The target is a bacterial PEP-CTERM protein-sorting domain-containing protein, or possibly one domain of it. Its site consists mostly of strands and adjoining loops, with hydrophobic side chains lying among polar and charged ones.

Target sequence: MTRFGKAVLAGVAAIGLGMSSAQAALSVSGSVGGAPTGTIRFNFDDLPLGTAGGASTAVNSTDQIIVNITTNGQAVQGSATGVYAAPFLSGGNGTGFGLGGSNQADGVNATTYLTSGSTGSVAAAQVELVLPFSATYFGILWGSVDSYNTLFFYDGATLVGSVTGSDVTASPNGNQGVNGTLYVNIESTLGFNRVVARSSSFAFEFDNVALSAAPIPAPASLALLGLGLLGLGAVRRGRRARA

Starting nanobody: QVQLQESGGGLVQAGGSLRLSCAASERTDSIFYMGWFRQGPGKEREFAAAISWNGGIPYYADSVKGRFTISRDNDKNTVYLQMNSLKPDDTAVYYCAADEGFGLLIDPEYDDDFYWGQGTQVTVSS

Here is the predicted structure of the unmutated complex.
């Protein structure tokens, strides 16, 4: 009989897994206009629909994310009422994520995206992104933000941090339109090379992933700082400061 | 229900080598990770090594990196742990684990499809 998660419960993370657990400080913010310039960008349009996953090549480099999907997640197009909804593109959230690095138009997302959920509320659905390098920045078009959507960040076998929908916004409500879809910027003090998207309830829909191993450019950093102050407030209320 | 059977444990002198095997009892097309945890005397169970089923990407704890090599044979639903340059501190019960999700390496509480073997004893004498 073995437990491994007992000591990793609280946001204190992995202390019970061993004294060598590394914990990152994660800065979470939303942005206008999608990912910062200079990031490596992935739109997943080259994946087969369904559960097969596979390699997805960046639109602006030869780097690849390996996408692994459990039977209750998928690569999909369009929306299915009560199951999943295409992440809504607004405010230029699709900038630089289109074919050949073009811009995706605002509105209903007609391209391929990933969901960690399919029929009904299936708590075990997961999508794994195996990154082509150790990153310290992760951007994501996060559709219908909800408190039960979680991103887990790993450095190999080590959990370095997690982000929930409550860390993204103070009032996650699952809205499928412009008011519930954000381009989310996540910066980490430690490198990560695997990201797992999981929902404990309804589907977690996402697209348009961006990566960097370097600090993001100053104009994006100013926007990130402004939105980060709002995000840090939510993270502190949701993760530690309120307790 | 998937059952995991470890073999290859035993007694070895420091500096020696052992090879552990873990066979899954049935088709494992839905298993994404298999690997090994170990529990030494008076210690908590800890991660040792894992391998992704697709792509064969290995992961190691720092304490074994460079000495242990994990590998797989998909046709036999089997993973192997080659343990070289063994030290007395490597003495432990070694447990095979399999995961139909992606939390195997550190976070089995978030994964309903996590499976354990019965364990095999490895003893490294001085």
């Amino acid at each position: 009989m073995t437990r491994f998660g007992k000591a990793v419960l609280a946001g204190v993370a992995a202390i019970g897994l061993g004294m060598s657990s590394a914990q990152a400080a994660l800065s979470v913010s939303g942005s206008v206009g999608g990912a910062p310039t200079g990031t490596i960008r992935f739109n997943f349009d080259d994946l087969p629909l369904g559960t097969a996953g596979g390699a997805s090549t960046a639109v602006n480099s030869t780097d690849q994310i390996i996408v692994n999907i459990t039977t209750n997640g998928q690569a999909v197009q369009g929306s299915a009422t009560g199951v999943y909804a295409a992440p809504f593109l607004s405010g230029g959230n699709g900038t630089g994520f289109g074919l050949g690095g073009s811009n995706q138009a605002d509105g209903v997302n007609a391209t391929t995206y990933l969901t960690s959920g399919s029929t009904g509320s299936v708590a075990a659905a997961q999508v794994e992104l195996v990154l082509p390098f150790s990153a310290t920045y992760f951007g994501i078009l996060w559709g219908s933000v909800d408190s039960y959507n979680t991103l887990f960040f790993y450095d190999g076998a080590t959990l370095v941090g997690s982000v929930t929908g409550s860390d993204v916004t103070a009032s996650p409500n699952g809205n499928q339109g412009v008011n519930g879809t954000l381009y989310v910027n996540i910066e980490s003090t430690l490198g990560f090379n695997r990201v797992v998207a999981r929902s404990s309830s309804f589907a977690f829909e996402f697209d348009n992933v961006a990566l960097s191993a370097a600090p993001i450019p100053a104009p994006a950093s100013l926007a990130l700082l402004g939105l980060g102050l709002l995000g840090l407030g939510a993270v502190r209320r949701g993760r530690r400061a309120r307790a | 229900q998937v059952q995991l059977q470890e073999s290859g444990g035993g007694l070895v002198q420091a500096g020696g080598s052992l090879r552990l095997s873990c066979a899954a009892s049935e088709r494992t097309d839905s298993i994404f990770y298999m690997g090994w945890f170990r529990q030494g005397p008076g210690k908590e169970r800890e991660f040792a090594a894992a391998i992704s089923w697709n792509g064969g990407i290995p992961y190691y704890a720092d304490s074994v990196k460079g000495r242990f090599t994990i590998s797989r044979d998909n046709d036999k639903n089997t993973v192997y742990l080659q343990m070289n340059s063994l030290k007395p501190d490597d003495t432990a019960v070694y447990y095979c684990a399999a995961d139909e999700g992606f939390g195997l390496l550190i976070d089995p509480e978030y994964d309903d499809d996590f499976y354990w073997g019965q364990g095999t004893q490895v003893t490294v004498s001085s």

Numbering runs sequentially along each chain and follows no antibody scheme. Every structure here is a model, and every verdict on binding is a prediction drawn from it, not a measurement.

Each variant is built on the best design so far, the incumbent, and compared with it. The starting nanobody is the first incumbent.

What does Y59D do in the binder's CDR2, where the tyrosine rests against target G156 and R194? The mutation is computed to be unfavorable, and the variant cannot be placed reliably. Aspartate could in principle pair with the arginine, but it probably lacks the ring's reach and packing surface.

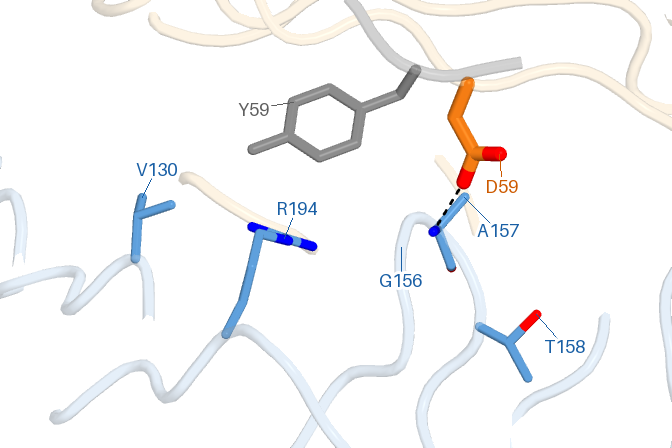
Y59D is shown near target G156, A157 and R194, with the old side chain gray, the new one orange and target residues blue. Dashes in these pictures mark polar contacts in a single prediction; the text counts only contacts that most of the models share.

How does F102L fare in CDR3, where the phenylalanine nestles among target N68, I69, T70, Q126, V127, E128 and V196, and its backbone hydrogen-bonds to Q126 and R194? This variant is expected to be a weaker binder. No dependable pose emerges, which suggests that hydrophobicity alone cannot replace the broad, flat ring.

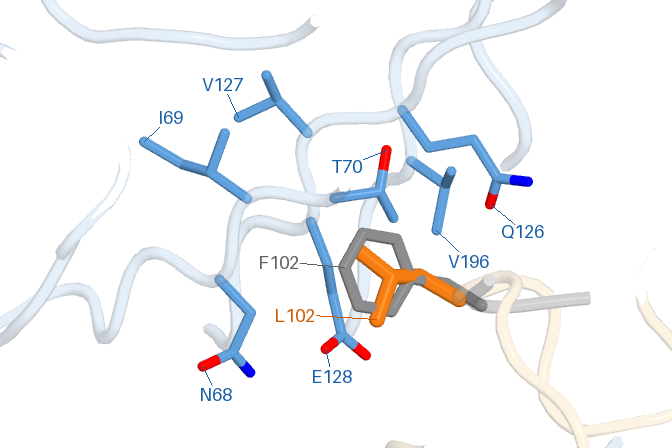
F102L is shown among target N68, T70, Q126, E128 and V196.

What about Y110W, at a CDR3 tyrosine that touches target F152 and makes a backbone hydrogen bond to R198? Predicted binding is about the same, so the tyrosine stays. The pose shifts, but tryptophan keeps both interactions, and its larger ring seems to add nothing useful.

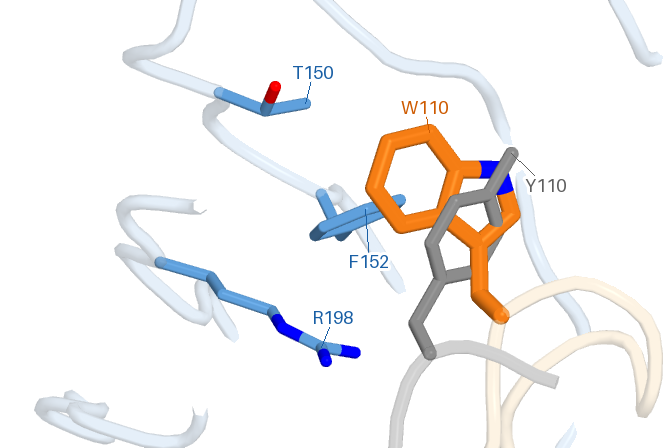
Y110W appears beside target T150, F152 and R198.

What happens when F102N puts an amide where the binder's ring meets target I69, V127 and V196? The result is computed to be unfavorable. The complex becomes uncertain, plausibly because asparagine is too small and polar for this patch.

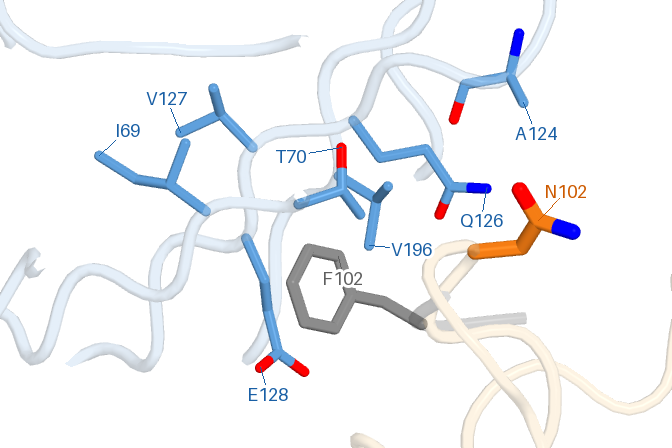
F102N is overlaid on the incumbent's pose near target I69, V127 and V196.

And F102E, at the same ring, which also touches target E128? A weaker binder is expected. The model finds no convincing placement, and burying an acid near another acid may add to the cost of losing the ring.

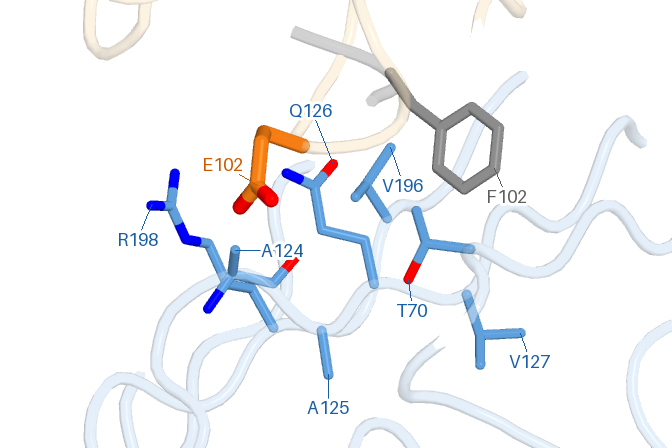
F102E is overlaid on the incumbent's pose near target T70, Q126 and V196.

How does F102Y compare, adding a hydroxyl to the ring that lies against target V127 and its neighbors? It is computed to be unfavorable, with no trustworthy pose. The fit may be too snug for an extra polar group.

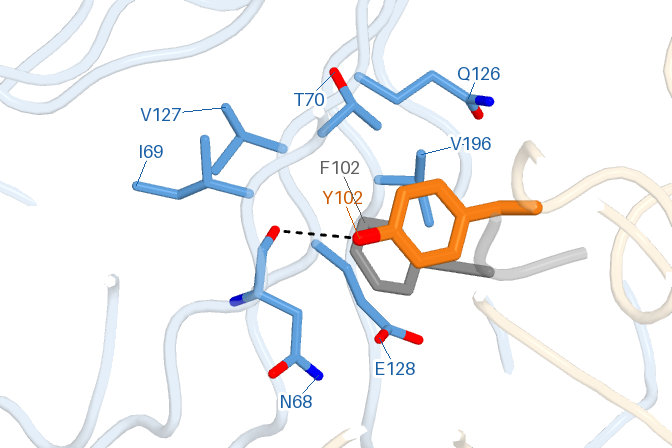
F102Y is drawn with target I69, T70, V127 and E128.

What follows from G101S, at a CDR3 glycine that only grazes target Q126? The variant is expected to be a weaker binder, and its placement is uncertain. So slight a contact does not explain this, but the loop may need glycine's small size or backbone freedom.

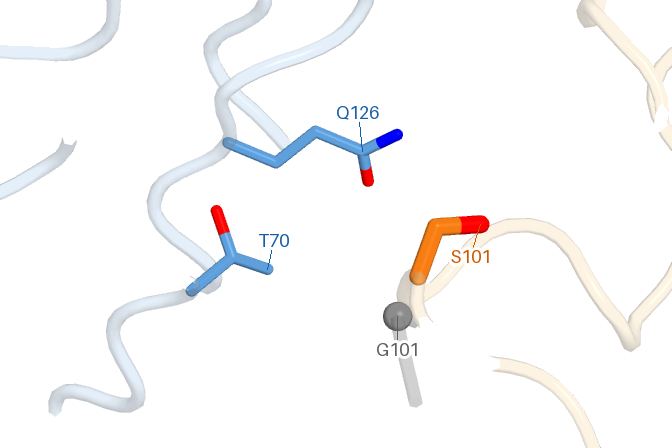
G101S is shown near target T70 and Q126.

What does L105S do to a CDR3 leucine that leans on target A157? It is computed to be strongly favorable, and this variant becomes the incumbent. Serine makes no lasting target contact, but the pose shifts. Binder L104 now meets target A157 and binder D112 hydrogen-bonds to target Q126, while binder I106 leaves target A157 and T158. Removing the leucine probably lets the loop settle differently.

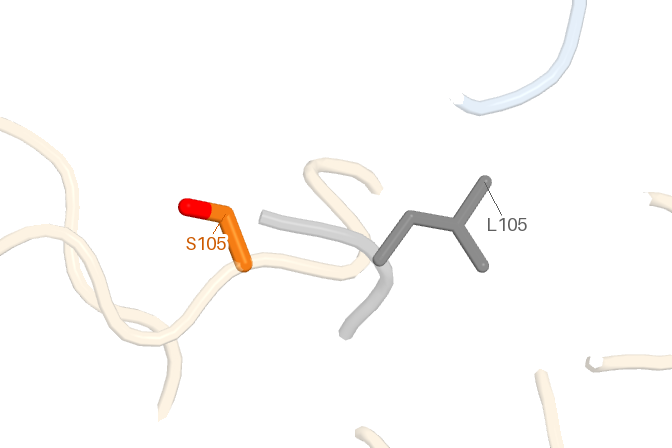
L105S is shown with the earlier binder overlaid on the variant's pose and no target residue near enough to draw.

How does E100D+F102L fare, shortening a CDR3 glutamate that brushes target T70 and replacing the ring against target V127 and V196? The pair is computed to be strongly unfavorable and yields no reliable complex. Loss of the ring is a plausible contributor, given the earlier F102L variant, but the share of E100D is unknown.

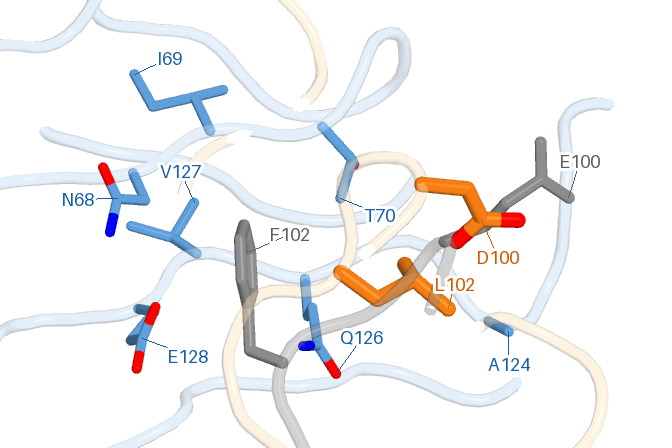
E100D+F102L is drawn with target T70, Q126, V127 and E128.

What about I57R+P108D, at CDR2 and CDR3 positions that have no consistent target contact? This variant is expected to be a stronger binder, and both mutations are carried forward with L105S. In a shifted pose, binder R57 forms a salt bridge with target E128 and lies against V130, while binder D108 skims target Y154 and L159. The salt bridge is an appealing explanation, but replacing proline may also reshape the loop, and neither mutation is tested alone.

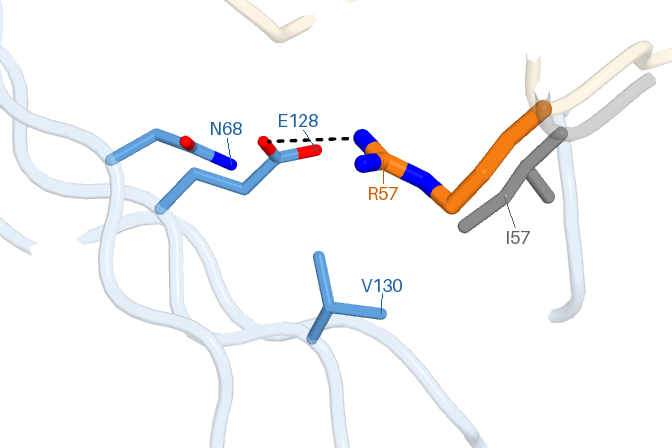
I57R is shown near target N68, E128 and V130.

What happens with Y33E in CDR1, where the tyrosine both presses against target E128 and hydrogen-bonds to it? A much weaker binder is expected. No credible pose is found, probably because the ring and its hydroxyl are lost, and repulsion from the target glutamate may add to the cost.

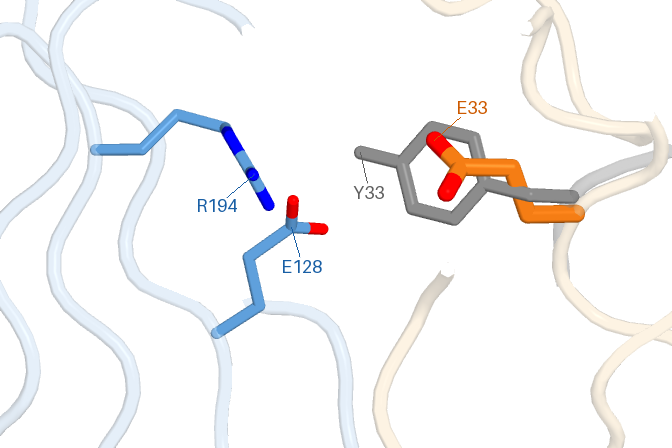
Y33E is overlaid on the incumbent's pose beside target E128 and R194.

And Y33K, which places a positive charge at that same contact with target E128? It is computed to be strongly unfavorable, again without a settled pose. Since neither charge serves, the position seems to depend on tyrosine's shape and the placement of its hydroxyl.

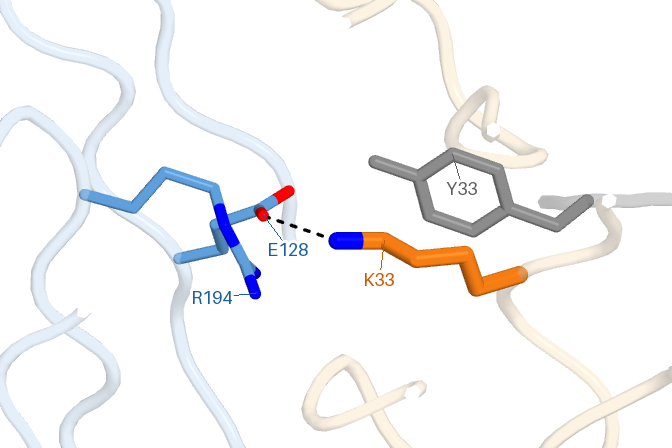
Y33K appears with target E128 and R194.

What does G101F do at the binder glycine that lightly touches target Q126? The variant is expected to be a far weaker binder, and the model cannot place it with confidence. Together with G101S, this suggests that even a small side chain disturbs the loop beside binder F102.

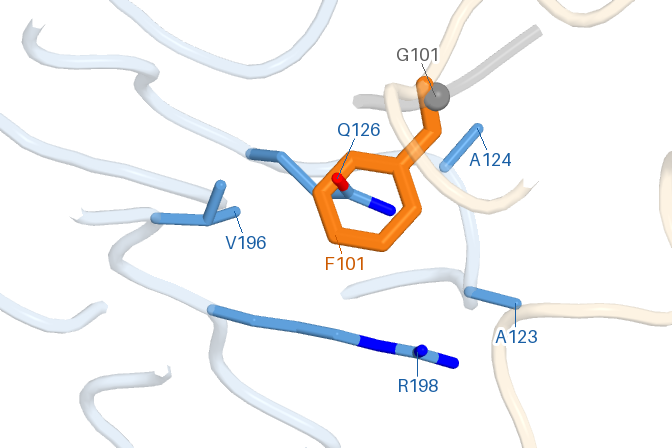
G101F is overlaid on the incumbent's pose near target A124, Q126 and R198.

What follows when F102I puts a branched hydrophobic side chain where the ring meets target I69, V127 and V196? The mutation is computed to be strongly unfavorable, leaving the pose in doubt. Like leucine, isoleucine probably cannot reproduce the ring's flat shape and reach.

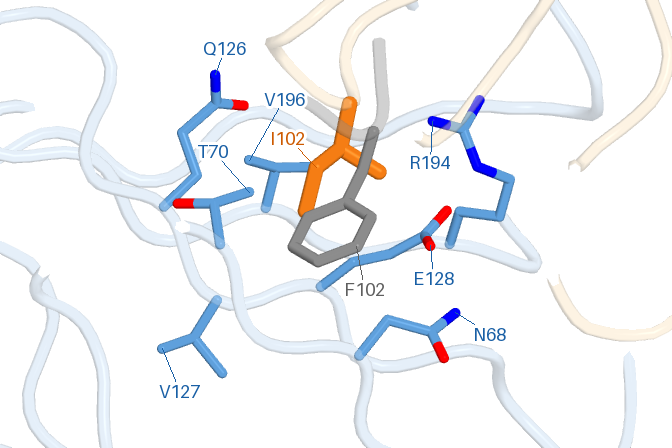
F102I is shown among target T70, Q126, V127, E128 and V196.

How does G103H fare, at a CDR3 glycine in faint contact with target Q126, Y154 and R194? The mutation is computed to be favorable and joins the incumbent. Histidine packs against target F152, Y154 and V196, apparently filling space that glycine leaves empty. As the pose shifts, binder F32 gains contact with target N68, and target R198 gains a hydrogen bond to the backbone of binder E109 and a salt bridge with binder D111.

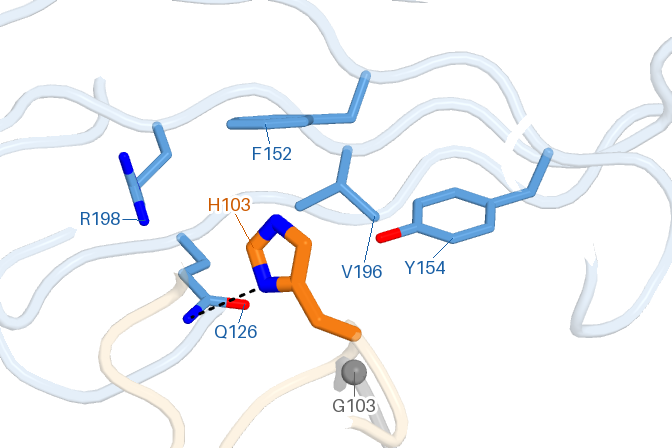
G103H is drawn with target F152, Y154, V196 and R198.

What about D112E, which lengthens a CDR3 aspartate that hydrogen-bonds to target Q126? The change is computed to be roughly neutral, and the incumbent stays. Glutamate keeps the hydrogen bond. The salt bridge between binder D111 and target R198 disappears, which suggests that it is not essential.

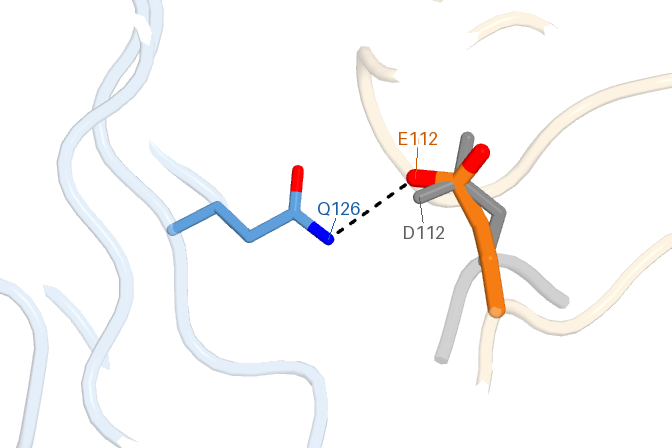
D112E appears beside target Q126.

What does E109N do at a CDR3 glutamate that makes a backbone hydrogen bond to target R198? Expected binding is essentially unchanged, so the mutation is not kept. The bond survives a shift in pose, presumably because it does not rely on the binder's side chain.

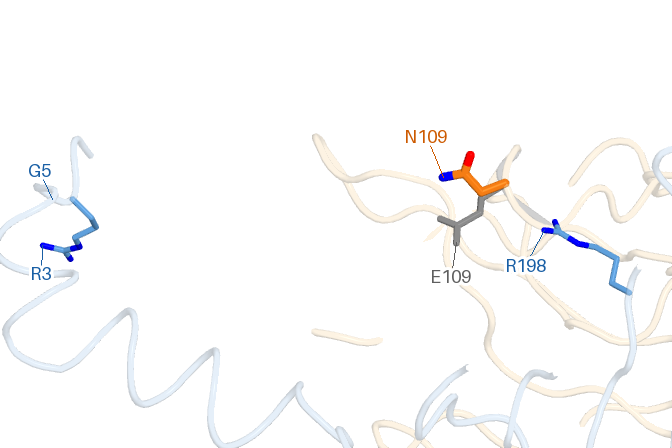
E109N is shown near target R3, G5 and R198.

The best design overall carries I57R+G103H+L105S+P108D. Its interface is modeled with confidence, and it is expected to be a far stronger binder than the starting nanobody.

Final nanobody: QVQLQESGGGLVQAGGSLRLSCAASERTDSIFYMGWFRQGPGKEREFAAAISWNGGRPYYADSVKGRFTISRDNDKNTVYLQMNSLKPDDTAVYYCAADEGFHLSIDDEYDDDFYWGQGTQVTVSS

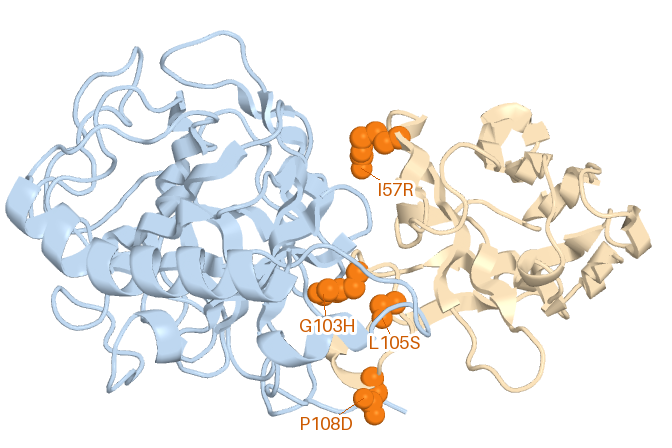
The final complex is shown with the target pale blue, the binder pale orange and the side chains of I57R+G103H+L105S+P108D as orange spheres.

Against this target, the predictions favor an interface centered on binder F102, whose ring lies among target I69, V127, V196 and their polar neighbors. They favor glycine just before it at 101 and histidine just after it at 103, against target F152 and Y154. Outside CDR3, they favor tyrosine at binder 33, hydrogen-bonded to target E128, and at binder 59, against target G156 and R194. Serine is preferred to leucine at binder 105, apparently for its effect on the loop. Arginine at binder 57, paired with target E128, is favored together with aspartate at binder 108. Binder positions 109, 110 and 112 tolerate the related side chains tried, with no predicted gain.

The predictions argue against aliphatic, polar or acidic replacements for binder F102, and even against tyrosine there. They also disfavor adding a side chain at 101, putting either charge at 33, or putting aspartate at 59. A complementary charge nearby does not seem to make up for losing a well-seated aromatic ring.